Nanobody design against Flavobacterium phosphoglycerate mutase

The binder covers a surface of Flavobacterium phosphoglycerate mutase made of two helices and an exposed strand edge, with mixed polar and hydrophobic side chains. It is a 124-residue nanobody, and positions are counted sequentially along each chain, not by an antibody scheme. All structures and outcomes here are computed predictions, with no binding measurements behind them.

Target sequence: MTHNQPLNATTLFLIRHAEKLDDTKNTTLSAEGFERAEFWKNYFKDTKIDSFYSSGFQRARRTCQPMAFERDQQVNIYKNHQMDLKKIIEKKKGKTLLIVGHSNRIPTFINTLLGQEKYPEITEPEFGNLYIIKEIDGEISSQLIVPKKEENASV

Starting binder: QVQLQESGGGLVQTGGSLRLSCKASGRPFSEMDMAWSRQAPGKQREFVASINWDDDSTYYSGSVKGRFTVSRDNAKETVYLQMNDLKPEDSAVYYCAALVLEDAGDLYILRRYWGRGTQVTVSS

Folding the sequences together gives this model.
């Protein structure tokens, strides 16, 4: 079956916080970082996102805040920098979520979900990675893309 | 809990300027990220500009960058939007918003509060 079947897909989009201003503990976005937050807003402009999640650090919050704000949507802040993607998928069946995190956390969240070491730690200066996780009827798939300027999300 | 009062809207000719104000109350002003959005009839509300409480960093949508300036006065608990070189497509109801971090048990919520809006109309 390849056509017109409704998909009850649960979709997770995971991105790293955008470029930071400096190396202080709770630093904000640099000018480049604010430009990247705008890029993500435009990239996802035609994609319904049911919930936004971010770490508590301001660089993470500010990466999704422009698009969440434009959509009149709240941002949920996961506590202790921890997120269990399996539990989120179970609670949010059929929904599309955007999750903003950190270079040393996002691959770990995904690899734990997959049960394998598929994705390495994100290195500097990788700020453009988009991890796409889909769950359909218990089957989980993942892909990593680096969207180009002027592209829109296909999901 | 948070109350926002906008003022300064009105009718202006293309190329003109207006300054909007938004007075905030109900929570400490120095802990609010403040923002402006706008909504034209039949269109979705769109982000205009924001200013963060902790470092006064600002962010602007591409459509207003270079023409609008957001600023704030903590002593007056007021955020401002200076709008220059106005165009007919800037006509909208302008809304002030505050973003406040609130503890919701299992999560924190970055909760948003809206003002009632002020009309800006730019004539050709």
């Amino acid at each position: 079956m390849t056509h017109n079947q409704p998909l009850n897909a649960t979709t997770l989009f995971l991105i790293r916080h955008a470029e930071k201003l400096d190396d202080t503990k709770n630093t904000t976005l640099s000018a480049e970082g604010f430009e990247r937050a705008e890029f993500w807003k435009n990239y996802f402009k035609d994609t319904k996102i049911d919930s936004f999640y971010s770490s508590g650090f301001q660089r993470a919050r500010r990466t999704c805040q422009p698009m969440a704000f434009e959509r009149d949507q709240q941002v949920n802040i996961y506590k202790n920098h921890q997120m269990d993607l399996k539990k989120i998928i179970e609670k949010k069946k059929g929904k599309t979520l955007l999750i903003v995190g950190h270079s040393n956390r996002i691959p770990t969240f995904i690899n734990t979900l997959l049960g394998q070491e598929k994705y390495p730690e994100i290195t500097e200066p990788e700020f453009g990675n988009l991890y796409i996780i889909k769950e359909i009827d218990g089957e989980i798939s993942s892909q990593l893309i680096v969207p180009k300027k002027e592209e829109n999300a296909s999901v | 809990q948070v109350q926002l009062q906008e003022s300064g809207g009105g009718l202006v000719q293309t190329g003109g300027s207006l300054r909007l104000s938004c007075k905030a109350s109900g929570r400490p002003f120095s802990e609010m990220d403040m923002a402006w959005s706008r909504q034209a009839p039949g269109k979705q509300r769109e982000f205009v500009a924001s200013i963060n409480w902790d470092d006064d960093s600002t962010y602007y949508s591409g459509s207003v960058k270079g023409r609008f300036t957001v600023s704030r006065d903590n002593a007056k608990e007021t955020v401002y939007l200076q709008m220059n070189d106005l165009k007919p497509e800037d006509s909208a109801v302008y809304y002030c918003a505050a973003l406040v971090l609130e503890d919701a048990g299992d999560l924190y919520i970055l909760r948003r509060y809206w003002g009632r809006g002020t009309q800006v109309t730019v004539s050709s």

In the starting model, the binder's CDR2 faces target F34, E38, Q58 and R62. Framework and CDR residues surround target F69, and CDR3 runs alongside the target from D72 to K79. Every swap is in the binder, and each trial is compared with the parent sequence, the best design up to that point.

Trial 1. Y59Q changes a CDR2 tyrosine that lies against target F34, E38 and P66 and hydrogen-bonds to E38. The thing to know about Y59Q is that it is predicted to strengthen the interaction greatly, and it becomes the parent sequence. The glutamine keeps F34 and P66, gives up E38, and rests against target R62, hydrogen-bonding to both its backbone and its side chain. Binder F47 gains contacts with target P66 and E70, and binder S50 bonds to R62, while binder N52 loses its contact there. A slimmer, flexible side chain probably lets this whole face settle against the helix.

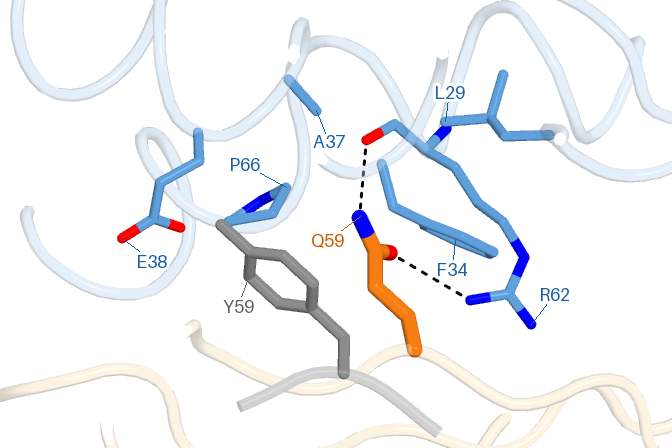
Y59Q near target F34, E38, R62 and P66, with the old side chain in gray, the new one in orange and target residues in blue. Only one of the repeated predictions is pictured each time, with dashes for its possible hydrogen bonds; the text counts only contacts that most of the models share.

Trial 2. Q59M replaces that glutamine, with its contacts to target F34, R62 and P66 and its hydrogen bonds to R62. If Q59M is made, binding is predicted to be better, and the swap is carried forward. Methionine touches the same residues without the hydrogen bonds, and binder F47 picks up target Q65. The site is partly hydrophobic, so a flexible, unbranched shape may matter more than a polar tip.

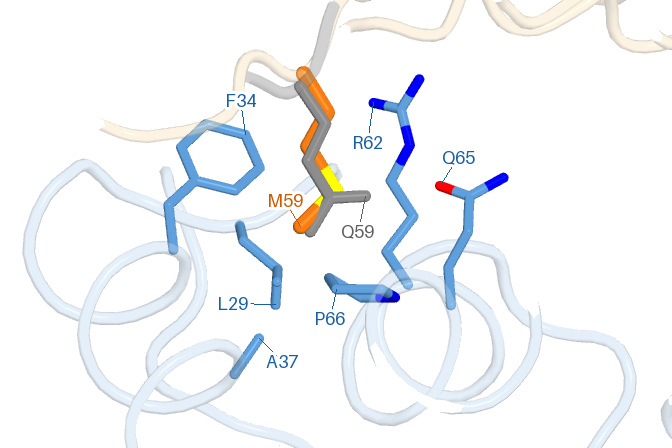
Q59M among target F34, R62, Q65 and P66.

Trial 3. D54E lengthens a CDR2 aspartate that, in the current parent sequence, hydrogen-bonds to target N26. Against the parent sequence, the predicted advantage goes to D54E, which is kept. Glutamate makes the same bond, while binder N52 loses one to target Q58. The extra methylene might reach N26 more comfortably, but the contacts do not explain the gain.

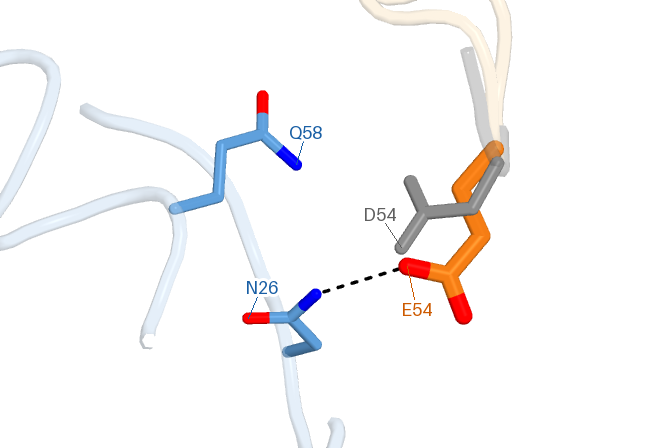
D54E beside target N26 and Q58.

Trial 4. D33E+M59Q alters the CDR1 aspartate that forms a salt bridge with target R61, together with the methionine lying against target F34, R62 and P66. The D33E+M59Q form is expected to grip the target about as tightly, so the parent sequence stays. E33 only grazes R61, R62 and Q65, while Q59 recovers its bonds to R62. Binder F47 and S50 lose target Q65, and binder N52 trades packing for a hydrogen bond at target Q58. Gains and losses may cancel, though the pair cannot show what each swap does.

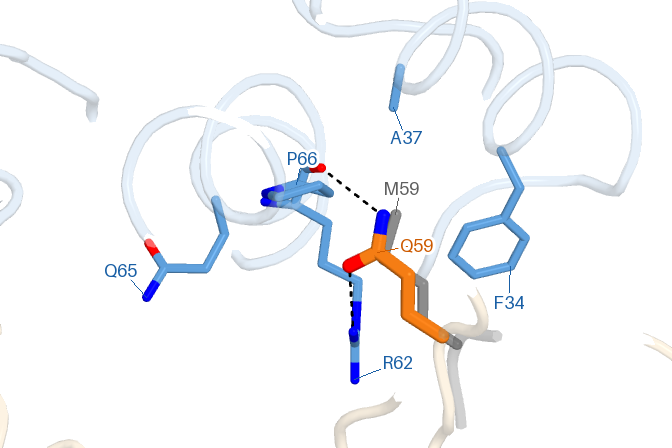
The M59Q swap of D33E+M59Q, with target F34, R62, Q65 and P66.

Trial 5. D33E now comes alone, again replacing the salt-bridge partner of target R61. The thing to know about D33E is that it leaves the predicted interaction about where it was, and it is not kept. This time the glutamate pairs with both R61 and R62 and hydrogen-bonds to target Q65, while binder F47 loses Q65 and binder N52 again shifts at target Q58. Extra salt bridges may earn little where water competes for the charges. Since trial 4 also ties, glutamine and methionine at 59 appear close when E33 is present.

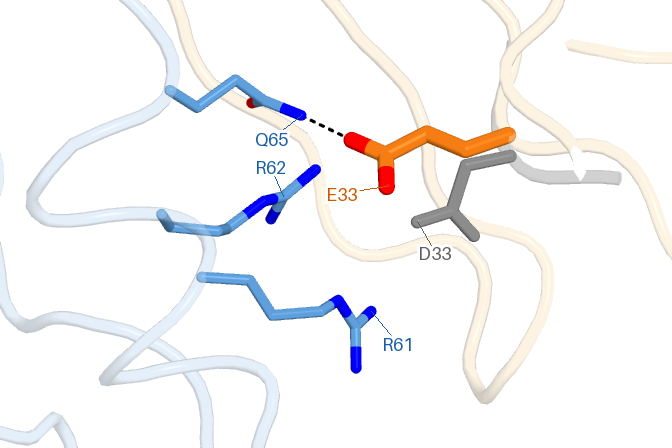
D33E facing target R61, R62 and Q65.

Trial 6. I109T puts a smaller, polar residue in place of a CDR3 isoleucine that rests against target Q74. If I109T is made, binding is predicted to be poorer, and the isoleucine stays. Threonine still touches Q74 and no other contact changes. It offers less hydrophobic surface, but the contacts give no clear cause for the loss.

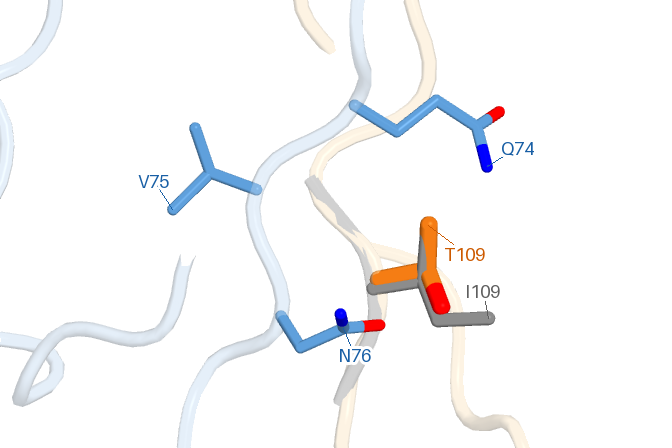
I109T next to target Q74, V75 and N76.

Trial 7. R111Y replaces a CDR3 arginine that has no persistent target contact in this parent sequence. In predicted binding, the parent sequence has the advantage over R111Y, which is dropped. The tyrosine does reach target Q74, so an added contact is no guarantee of improvement. Its large ring may suit the loop poorly, although nothing in the contacts shows this.

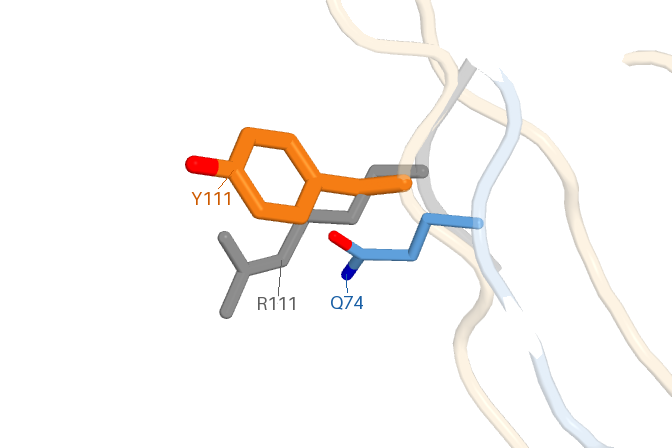
R111Y beside target Q74.

Trial 8. L99F+Y108D changes two CDR3 residues: L99 touches target F69, and Y108 lies against target I77 and K79 while bonding backbone to backbone with I77. The L99F+Y108D form is predicted to grip the target far less tightly and is set aside. F99 still meets F69, and D108 keeps the backbone bond but exchanges the ring's packing for a salt bridge to K79. Farther off, binder F47 and S50 lose target Q65 and binder S57 loses its bond to target R62, while binder N52 gains one to target Q58. Crowding near F69 or a charge beside hydrophobic I77 could be responsible, and neither swap can be blamed alone.

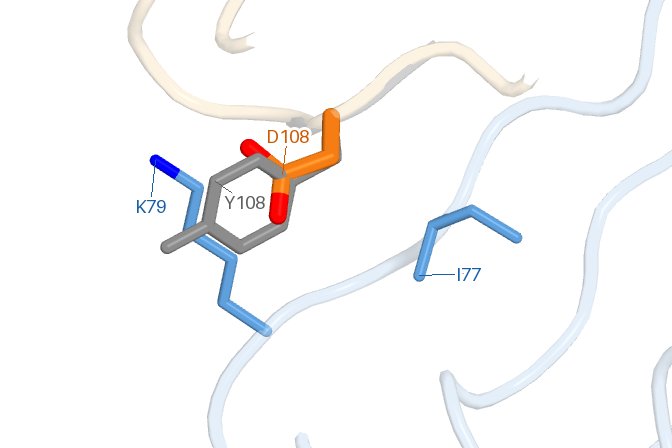
The Y108D swap of L99F+Y108D, with target I77 and K79.

Trial 9. Y108S removes the same ring from target I77 and K79, this time with no other swap. The thing to know about Y108S is that it weakens the modelled interaction, so the parent sequence stands. Serine retains the backbone bond to I77 but loses the side-chain contacts, and nothing is gained elsewhere. The likely cost is packing lost without any compensation.

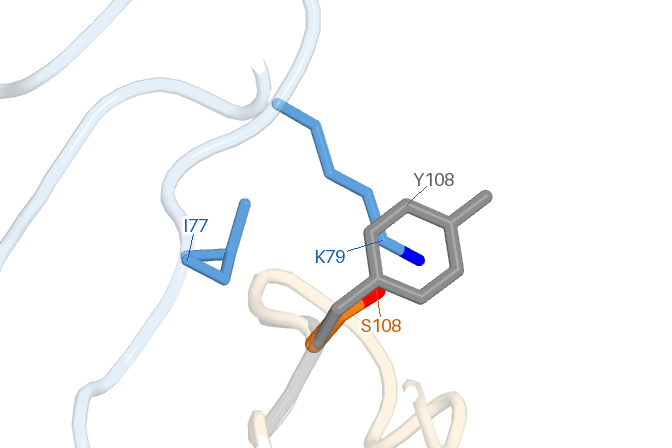
Y108S alongside target I77 and K79.

Trial 10. M59Q+R112I changes the methionine against target F34, R62 and P66, along with a well-connected CDR3 arginine. R112 touches target F69, D72 and Q73, hydrogen-bonds to the backbone of the last two, and forms a salt bridge with D72. If M59Q+R112I is made, binding is expected to be better, and both swaps enter the parent sequence. I112 keeps only nonpolar contact with F69 and D72, while Q59 regains its bonds to R62. Binder L99 gains target Q65 as binder F47 loses it. A compact hydrophobic residue may suit the rim of F69, and the earlier trials give little reason to prefer glutamine to methionine at 59. Still, R112I is never tested alone, so the credit belongs to the pair.

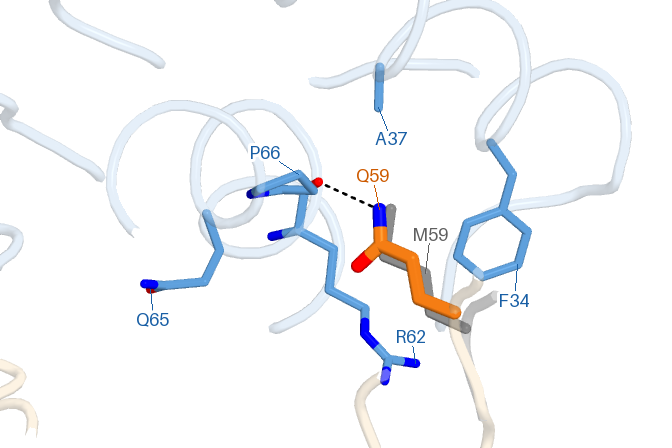
The M59Q swap of M59Q+R112I, with target F34, R62, Q65 and P66.

Trial 11. Q59Y restores the starting tyrosine in place of the glutamine that touches target F34 and P66 and bonds to R62. In predicted binding, the parent sequence holds a large advantage over Q59Y, and glutamine stays. Tyrosine keeps F34 and P66 and bonds to target E38, but leaves R62. Binder N52 gains a bond to target Q58, whereas binder R45, F47 and S50 lose contacts with target E70, P66 and R62, respectively. This mirrors trial 1 and suggests that the rigid ring keeps neighboring residues from seating. Lost hydrogen bonds are unlikely to be the whole cause, since methionine does well without them.

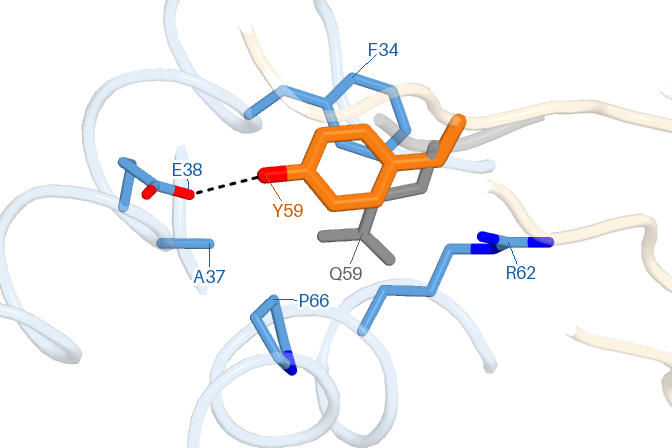
Q59Y among target F34, E38, R62 and P66.

Trial 12. L110M changes a CDR3 leucine whose backbone hydrogen-bonds to that of target V75. The L110M form is predicted to grip the target about as tightly, and it is not adopted. Methionine preserves the bond and also reaches target R61. The main chain probably does most of the work here, with either hydrophobic side chain acceptable.

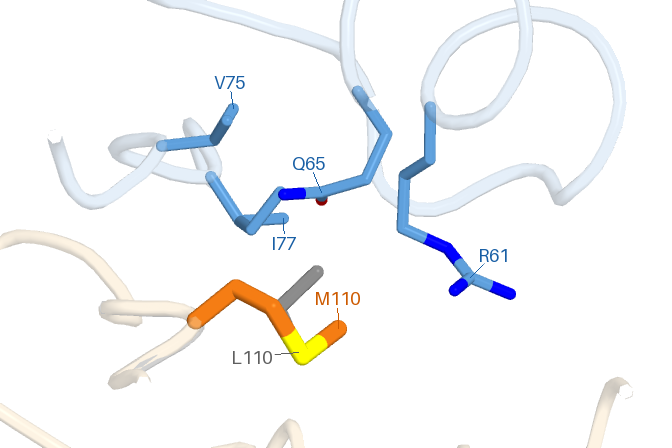
L110M near target R61, Q65, V75 and I77.

Trial 13. R111H replaces the arginine, which now just brushes target Q74. The thing to know about R111H is that it makes little difference to the predicted interaction, so arginine remains. Histidine adds a hydrogen bond to Q74. As with tyrosine, a new contact here brings no benefit, perhaps because water satisfies that glutamine equally well.

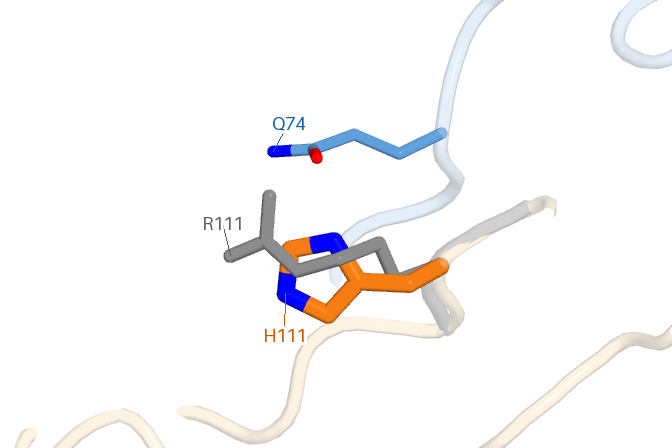
R111H beside target Q74.

Trial 14. Y108G removes the whole side chain that lies against target I77 and K79. If Y108G is made, binding is predicted to be comparable, and the parent sequence is unchanged. The backbone bond to I77 survives, and new contacts appear: binder L107 with target Y78, binder L110 with I77, and a hydrogen bond from binder S57 to target T28. Glycine may let the loop adjust so that its neighbors replace the lost packing, which does not happen with serine. The parent sequence also differs between those trials, but the ring is evidently dispensable in this model.

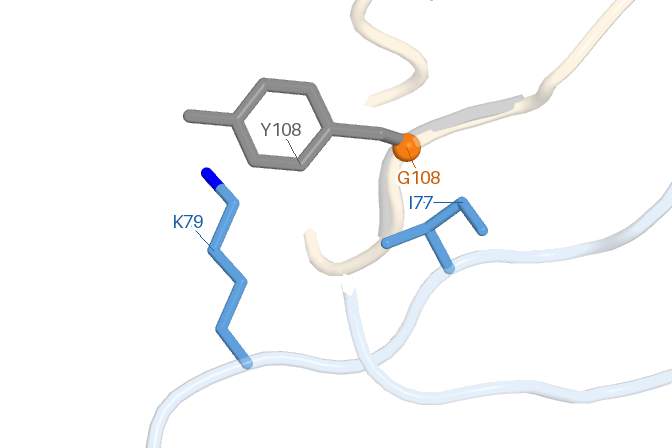
Y108G alongside target I77 and K79.

Trial 15. Y108F removes only the hydroxyl from the tyrosine against target I77 and K79. The computed comparison of Y108F with the parent sequence is a tie, and tyrosine stays. Phenylalanine reproduces the packing and the backbone bond, which suggests that the hydroxyl contributes little.

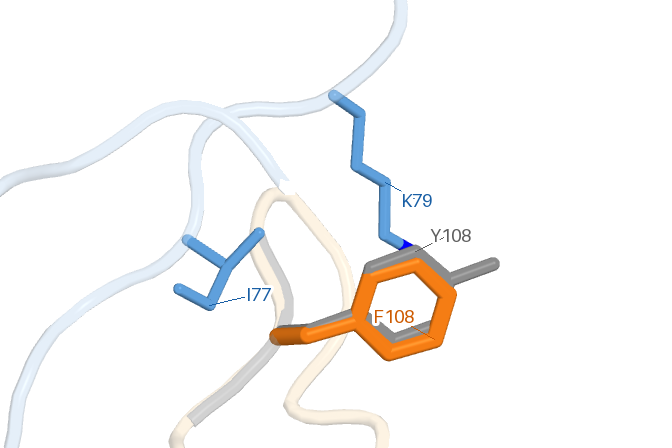
Y108F with target I77 and K79.

Trial 16. I109L exchanges the isoleucine resting against target Q74 for its isomer. The I109L form is expected to hold the target about as tightly and is not carried forward. Leucine makes the same contact, so the branching of this side chain seems unimportant.

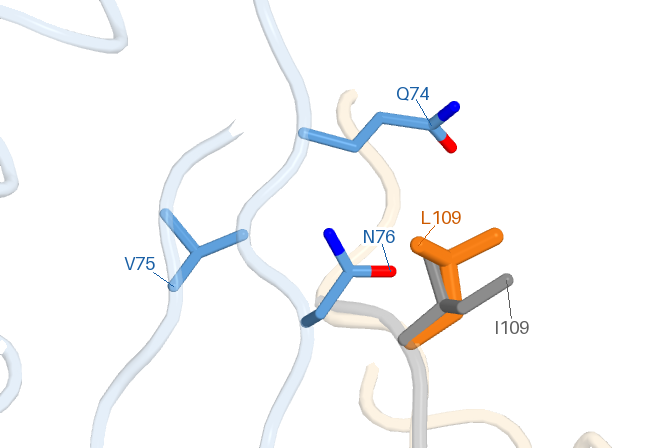
I109L next to target Q74, V75 and N76.

Trial 17. I109T revisits the isoleucine against target Q74, now in a parent sequence carrying Q59 and I112. The thing to know about I109T here is that it leaves the predicted interaction essentially alone, and it is not kept. Threonine again touches Q74. The contacts do not explain why the same swap loses in trial 6, so any penalty seems to depend on the background or to be uncertain.

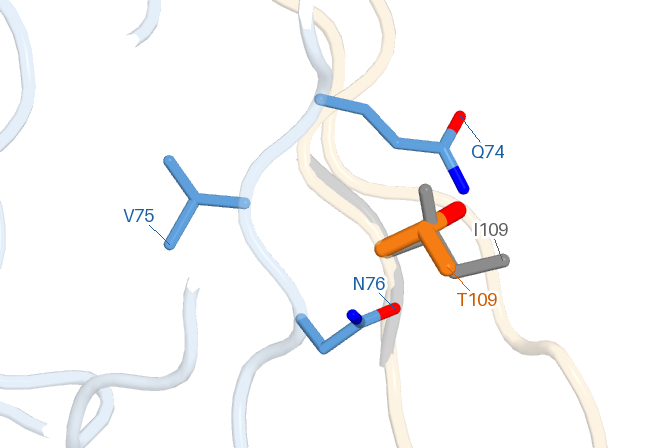
I109T with target Q74, V75 and N76.

The best design overall comes from trial 10 and differs from the start by D54E+Y59Q+R112I. It is predicted to bind far better than the starting binder, and its interface is modelled with confidence.

Final binder: QVQLQESGGGLVQTGGSLRLSCKASGRPFSEMDMAWSRQAPGKQREFVASINWEDDSTQYSGSVKGRFTVSRDNAKETVYLQMNDLKPEDSAVYYCAALVLEDAGDLYILRIYWGRGTQVTVSS

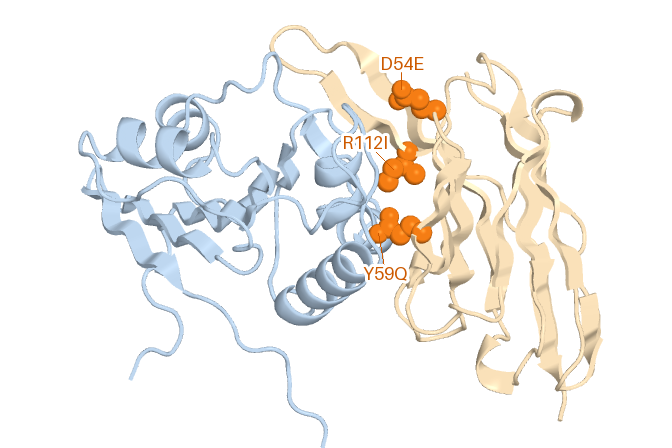
The whole final complex, with the target in pale blue, the binder in pale orange and the side chains that differ from the start as orange spheres.

The predictions favor, most clearly, a flexible, unbranched side chain at binder position 59, against target F34, R62 and P66. Glutamine and methionine both serve, while tyrosine is the residue to avoid. Nearby, glutamate is preferred to aspartate at binder 54, facing target N26, and either acid is acceptable at binder 33, near target R61.

Target F69 sits in a largely hydrophobic cradle of binder A35, S37, F47, A97, L99, I112 and W114. Most of these go untested, so their importance is inferred from the structure. Isoleucine at 112 is favored in combination with Q59, and the salt bridge to target D72 is not required. L99F+Y108D is best avoided.

Along the strand edge, every variant at binder 108 and 110 keeps its backbone bond, to target I77 and V75 respectively. The predictions accept an aromatic residue or glycine at 108 but disfavor serine, and accept leucine or methionine at 110. Isoleucine or leucine is the safer choice at 109, and arginine or histidine is preferable to tyrosine at 111. Overall, the models favor side chains that let the binder sit closely against the target's helices, and added salt bridges or hydrogen bonds alone do not reliably improve predicted binding.